# Side-chain recognition between a minibinder and L-fuculose 1-phosphate aldolase

The target was a bacterial L-fuculose 1-phosphate aldolase: MSTAAELLAAARQLEALGLNQGTAGNLSVRSGDGLWITPSALPLEGLAPEDMVYLGLDGRSQGRHRPSSEWRFHRDILAARPEVGAVVHSHAPYATTLACQRRPVPAFHYMVALAGGHDIRCSDYATFGTQALSEATLRALEGRRACLLANHGMIALGADLPAALDLAREVEYLCRLYHQTLQTGRPRLLDREEMDRVQVRFQDYRRH

The starting design was a minibinder of 75 residues: SRKLEAFFALMAAGDALYELRLLPPRDPRFRSAERRLRRAKREYARVVPGGEARVERLDRLLRRGIREERARARR

A model of the two together, with the target as the first chain:
């Protein structure tokens, strides 16, 4: 299966997981000296692998369609973070709910450590499809594998597409839990030392 | 952070040079963009572990892209 075909399949899986609707979400995957990215504003139903867009890390694009309007943060993430092989952006409902409150997800649950730190940050607001949004995104992702985008949605990173999709699903689940926790009162948080211990345990767990 | 601001400066300088890709290599605007890029590369390499190798790779891609666009424009 080609990288473009894998990207299209991942985009369909994002939708099947209930994390995306219509043309809102977008995904990218590292390939050679660039990346494959989903096209702008096209429904998935009629797409073929040839409809995916190739974008160089130098900013050149190739293909029959324009890349996702968010191509800037996709490119900049992959260029800044060599360990990242795939980027998932989604308007998943619970993540987007918290993003619309500009609310980070704190260490209310030990599984927040799956996002690479002790919290999931919410970025500053910037207009979609802009360089300013890309910069806000990378700041929110510093030392993390996931973030919320103010008034917008969420981003999850992975070494490959399956890992990025898994994290996107976990982030949405955590956002749902946090939303529900807030409805019952003030969450009780784990401290930084415990979250550091949890991160170590997840590294060991994933090896086994 | 310093590393991330250095990265933003690097990408902005690269994009600016690419926008000027069809100017003659001796044009003052193109040379100014080249100087901006050299400064951004030095700062990135200084503050980011492994940064020298990363800027070299990006530089090769950018130079290749500019070369190809110039060749295309001559046809």
């Amino acid at each position: 299966m080609s990288t473009a075909a894998e990207l299209l399949a991942a985009a369909r899986q994002l939708e099947a997981l209930g994390l995306n609707q219509g043309t809102a979400g977008n995904l990218s995957v590292r390939s050679g000296d660039g990346l494959w990215i989903t096209p702008s504003a096209l429904p998935l139903e009629g797409l073929a692998p040839e409809d995916m867009v190739y974008l160089g890390l130098d900013g050149r694009s190739q293909g029959r369609h324009r890349p996702s309007s968010e191509w800037r943060f996709h490119r900049d993430i992959l260029a800044a973070r060599p360990e990242v092989g795939a980027v998932v952006h989604s308007h998943a409902p619970y993540a987007t709910t918290l993003a619309c409150q500009r609310r980070p997800v704190p260490a209310f649950h030990y599984m927040v450590a799956l996002a690479g730190g002790h919290d999931i940050r919410c970025s500053d607001y910037a207009t979609f499809g802009t360089q300013a949004l890309s910069e806000a995104t990378l700041r929110a992702l510093e030392g993390r594998r996931a973030c919320l985008l103010a008034n917008h949605g969420m981003i999850a990173l992975g070494a490959d597409l399956p890992a990025a999709l898994d994290l996107a699903r976990e982030v949405e689940y955590l956002c749902r839990l946090y939303h529900q926790t807030l409805q019952t009162g003030r969450p009780r948080l784990l401290d930084r030392e415990e979250m550091d211990r949890v991160q170590v345990r997840f590294q060991d767990y994933r090896r086994h | 952070s310093r590393k991330l601001e250095a990265f933003f400066a690097l990408m902005a300088a690269g994009d600016a040079l690419y926008e000027l890709r069809l100017l003659p290599p001796r044009d003052p605007r193109f040379r100014s963009a080249e100087r901006r890029l050299r400064r951004a590369k030095r700062e990135y390499a200084r503050v980011v572990p492994g940064g020298e190798a990363r800027v070299e790779r990006l530089d090769r891609l950018l130079r290749r892209g500019i070369r190809e666009e110039r060749a295309r424009a001559r046809r």

The site combined nonpolar surface with many charged side chains. Helix 1 of the binder lay against two helical stretches of the target, one bearing R75, D76, A79 and A80, the other E135, L138 and R139, with E142 in the loop beyond. Binder helix 3 met the target's loops at D33 and L57, a strand at R60, and P82.

All structures and binding effects described here were computed rather than measured. Each step made one mutation in the parent sequence, meaning the best design up to that point, and was judged against it.

## 1. F8L

The F8L mutation, in binder helix 1, underperformed the starting design in silico. The phenylalanine ring had rested against target E135, L138 and R139, whereas leucine reached only E135 and L138. The smaller side chain probably gave up packing surface without offering a polar interaction in exchange. F8 was retained.

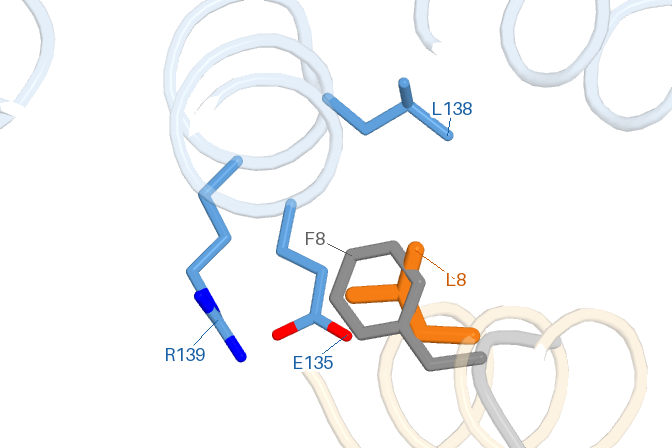
Binder mutation F8L, with the old side chain in gray, the new one in orange, and target E135, L138 and R139 in blue. Throughout, dashed lines are the polar contacts of just the one model drawn; the text goes by what most predictions agree on, which may be fewer bonds.

## 2. L4E

With L4E, near the start of helix 1, the design was expected to be a much weaker binder. Leucine had nestled against target L138, R139 and E142, but the glutamate variant could not be placed reliably on the target. A carboxylate would plausibly be a poor neighbor for both the nonpolar L138 and the acidic E142. The parent sequence stood.

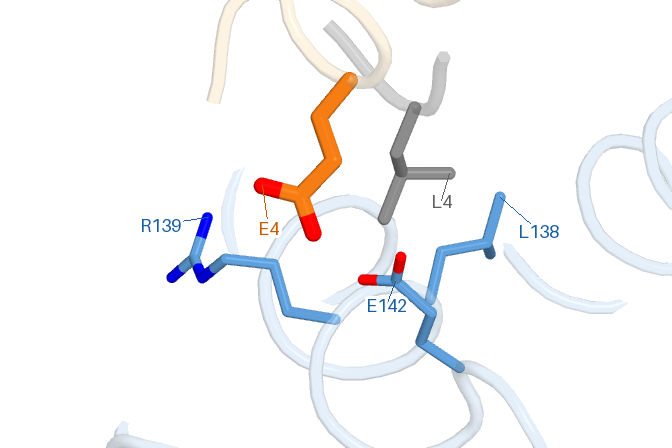
Binder mutation L4E beside target L138, R139 and E142.

## 3. A12R

The helix 1 mutation A12R outperformed the parent sequence in silico. Alanine had made no lasting contact with the target. Arginine extended along target Q131 and formed a salt bridge with E135, which suggests that its length and positive charge engaged surface beyond a methyl group's reach. A12R was carried forward.

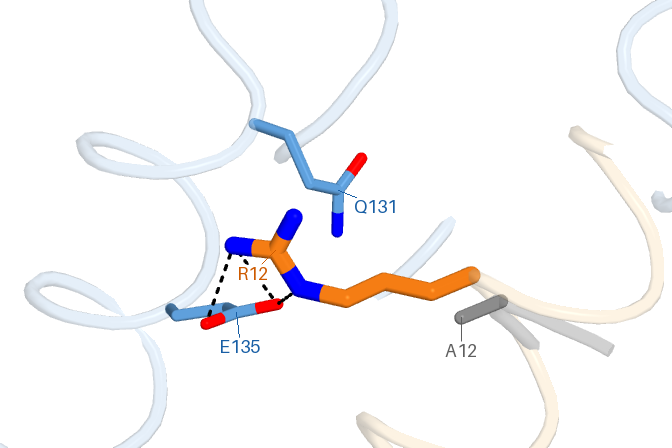
Binder mutation A12R with target Q131 and E135.

## 4. F7Y

F7Y, also in helix 1, underperformed by a wide margin in silico. Like phenylalanine, tyrosine lay against target D76, A79, A80 and L138, and it added a hydrogen bond to D76. These contacts did not explain the loss. Possibly the hydroxyl cost more in crowding or desolvation than its hydrogen bond repaid. The mutation was dropped.

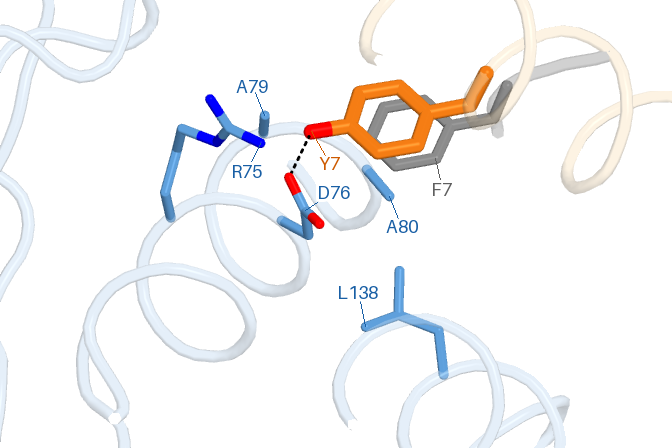
Binder mutation F7Y among target R75, D76, A79, A80 and L138.

## 5. L61V

In helix 3, L61V gave a design expected to be a stronger binder than its parent. Leucine had touched target D33, while valine touched both D33 and D58. Binder R57 also regained the packing against target D33 seen in the starting design. The shorter side chain may have let the helix settle better against these loops. L61V joined A12R in the parent sequence.

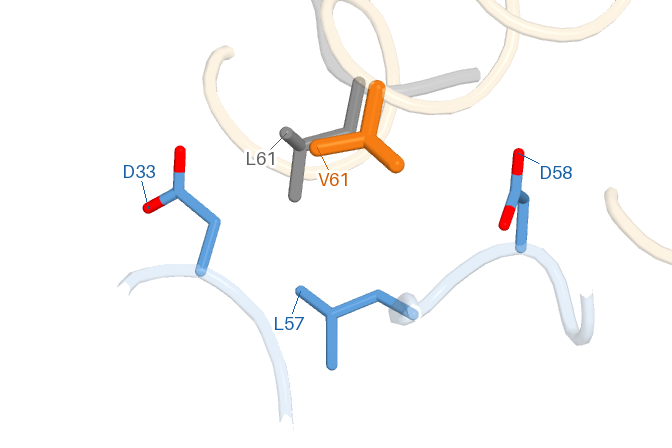
Binder mutation L61V near target D33, L57 and D58.

## 6. L58V

The same exchange one turn earlier, L58V, underperformed in silico. Binder L58 had made a hydrophobic contact with target L57, which valine only grazed. Valine is shorter by a carbon and apparently could not span the gap, so leucine stayed.

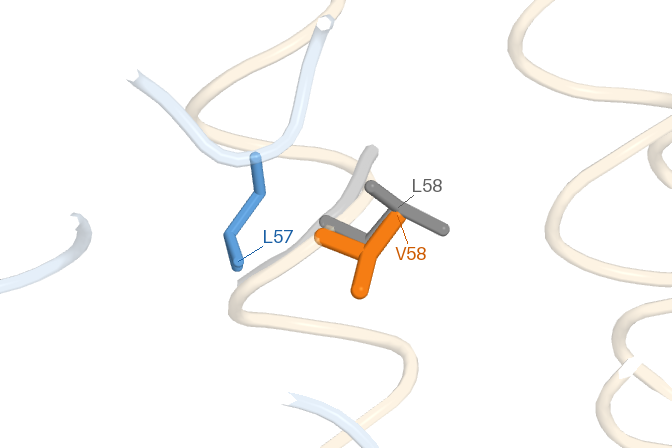
Binder mutation L58V opposite target L57.

## 7. G65A

A weaker binder was expected from G65A, farther along helix 3. Glycine and alanine alike made only marginal contact with target D58 and R60, so the contacts offered no clear cause. Alanine usually favors a helix more than glycine does, but that tendency brought no net benefit here. The parent sequence kept G65.

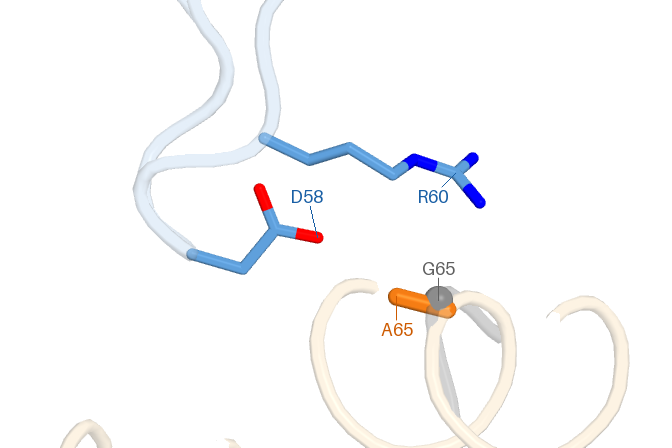
Binder mutation G65A with target D58 and R60.

## 8. F7N

The F7N variant of helix 1 greatly underperformed the parent sequence in silico. Phenylalanine had covered target D76, A79, A80 and L138; with asparagine, no dependable bound arrangement emerged. Together with step 4, this suggested that the patch favored a large, wholly nonpolar side chain, since both a small amide and a hydroxylated ring fared badly. F7 remained.

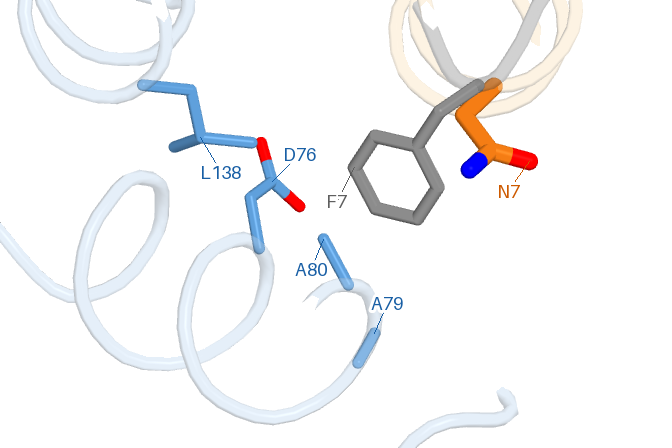
Binder mutation F7N among target D76, A79, A80 and L138.

## 9. F8Q

F8Q, at the next position in helix 1, performed on a par with the parent sequence in silico. Glutamine gave up the ring's contacts with target L138 and R139, but stayed against E135 and formed a hydrogen bond to its backbone. The salt bridge from binder E5 to target R139 was also lost. The new hydrogen bond may have offset these losses, a compensation unavailable to leucine in step 1. The mutation was not adopted.

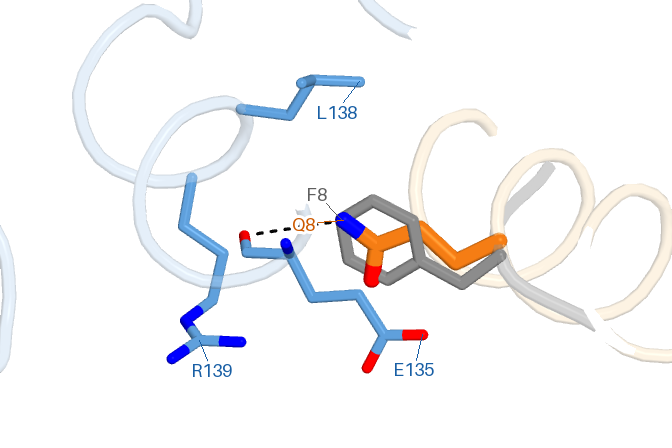
Binder mutation F8Q beside target E135, L138 and R139.

## 10. R72S

Near the end of helix 3, R72S left predicted binding about the same. Binder R72 had held its positive charge close to target R60, whereas serine had no persistent target contact. Removing the apparent repulsion brought no gain, perhaps because nearby acidic groups or solvent already screened it. The parent sequence was unchanged.

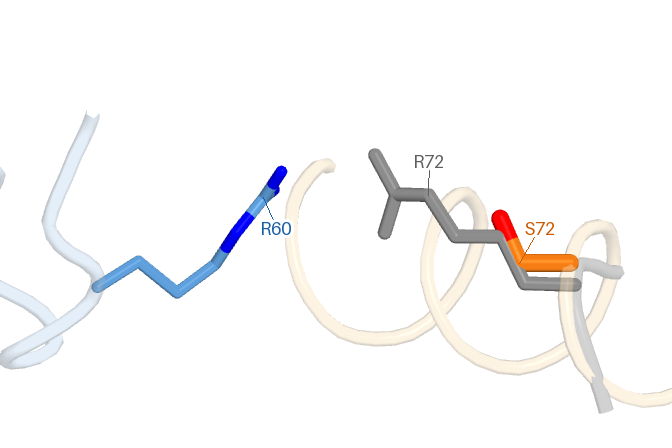
Binder mutation R72S near target R60.

## 11. V61I

The helix 3 variant V61I was expected to bind about as well as its parent. Isoleucine preserved valine's contacts with target D33 and D58 and also reached L57, while binder L4 lost contact with target E142. Valine and isoleucine both branch at the β-carbon, so shape rather than size alone may have set them apart from the original leucine. Valine was kept.

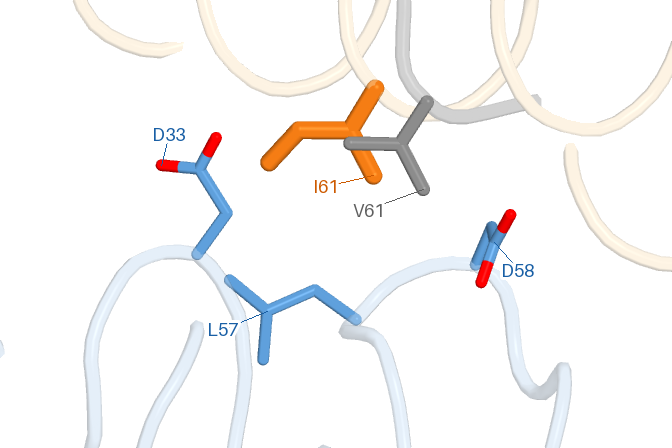
Binder mutation V61I with target D33, L57 and D58.

## 12. D15E

Lengthening an acidic side chain in helix 1 by D15E produced a variant that underperformed in silico. Aspartate had formed a salt bridge with target R75, and glutamate paired with target R72 instead. The charge was conserved, but the extra methylene seems to have steered it into a less favorable pairing. D15 stayed in place.

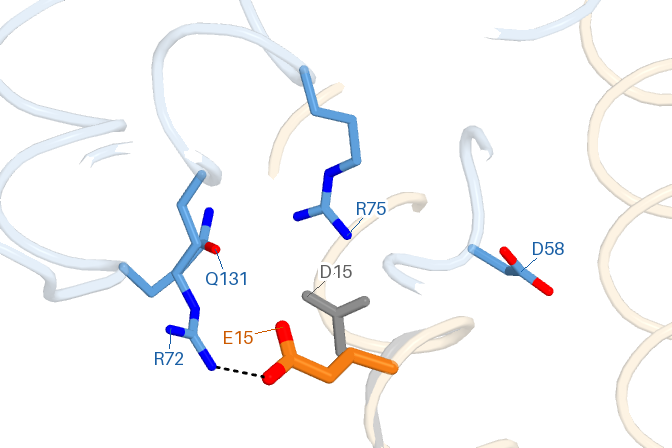
Binder mutation D15E among target D58, R72, R75 and Q131.

## 13. E68D

Shortening an acidic side chain in helix 3 by E68D made no appreciable difference in silico. Both residues formed a salt bridge with target R60. In contrast to step 12, the change of length preserved the partner, which probably explains the tolerance. The parent sequence retained E68.

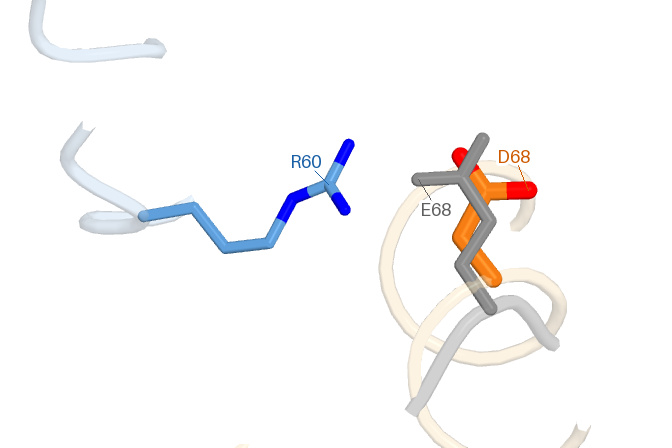
Binder mutation E68D opposite target R60.

## 14. S1D

S1D, in the binder's N-terminal loop, roughly matched the parent sequence in silico. Serine had formed a hydrogen bond with target E142. Aspartate still touched that residue but brought a like charge close to it, and binder L4 lost its own contact with E142. A mobile chain end may have absorbed these seemingly unfavorable changes. The mutation was set aside.

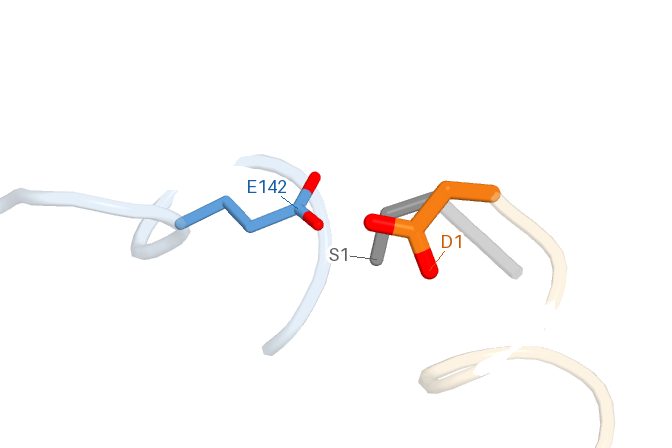
Binder mutation S1D beside target E142.

## 15. R54L

With R54L, early in helix 3, the design was expected to be a stronger binder. Arginine had leaned against target P82, whereas leucine met A79, part of the patch occupied by binder F7. Extending this nonpolar contact probably outweighed any cost from a new approach between binder R57 and the similarly charged target R30. R54L was kept.

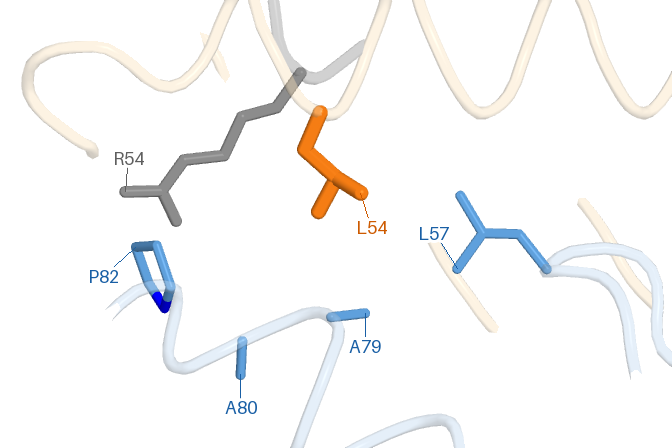
Binder mutation R54L among target L57, A79, A80 and P82.

## The final design and the preferences of the site

The best design of the series carried A12R, R54L and L61V: SRKLEAFFALMRAGDALYELRLLPPRDPRFRSAERRLRRAKREYARVVPGGEALVERLDRVLRRGIREERARARR

It far outperformed the starting design in silico, and its interface was predicted with confidence.

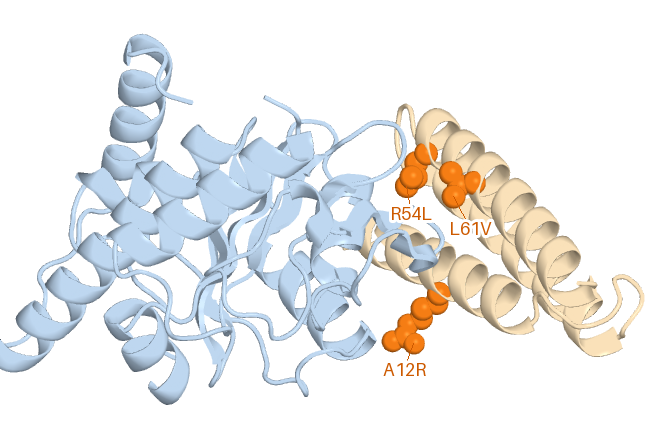
The whole final complex, with the target in pale blue, the binder in pale orange, and the side chains that differ from the start as orange spheres.

On binder helix 1, the predictions favored a nonpolar center, with leucine at position 4 against target L138 and phenylalanine at position 7 across target A79, A80 and L138. Position 8 accepted either phenylalanine or a hydrogen-bonding glutamine. Farther along, complementary charges of suitable length were preferred: arginine at position 12 for target E135, and aspartate at position 15 for target R75.

On binder helix 3, the predictions favored leucine at position 54 against target A79, leucine at position 58 against target L57, a β-branched residue at position 61 and glycine at position 65. Either acid at position 68 paired with target R60, and positions 1 and 72 tolerated the mutations tried. Other binder residues in the final interface, including E5, M11 and Y18, were not varied, so their importance remained untested.

Above all, the predictions argued against adding polar groups at binder positions 4 and 7, even a single hydroxyl on the ring of F7. They also disfavored several seemingly conservative choices: leucine at position 8, glutamate at 15, valine at 58 and alanine at 65.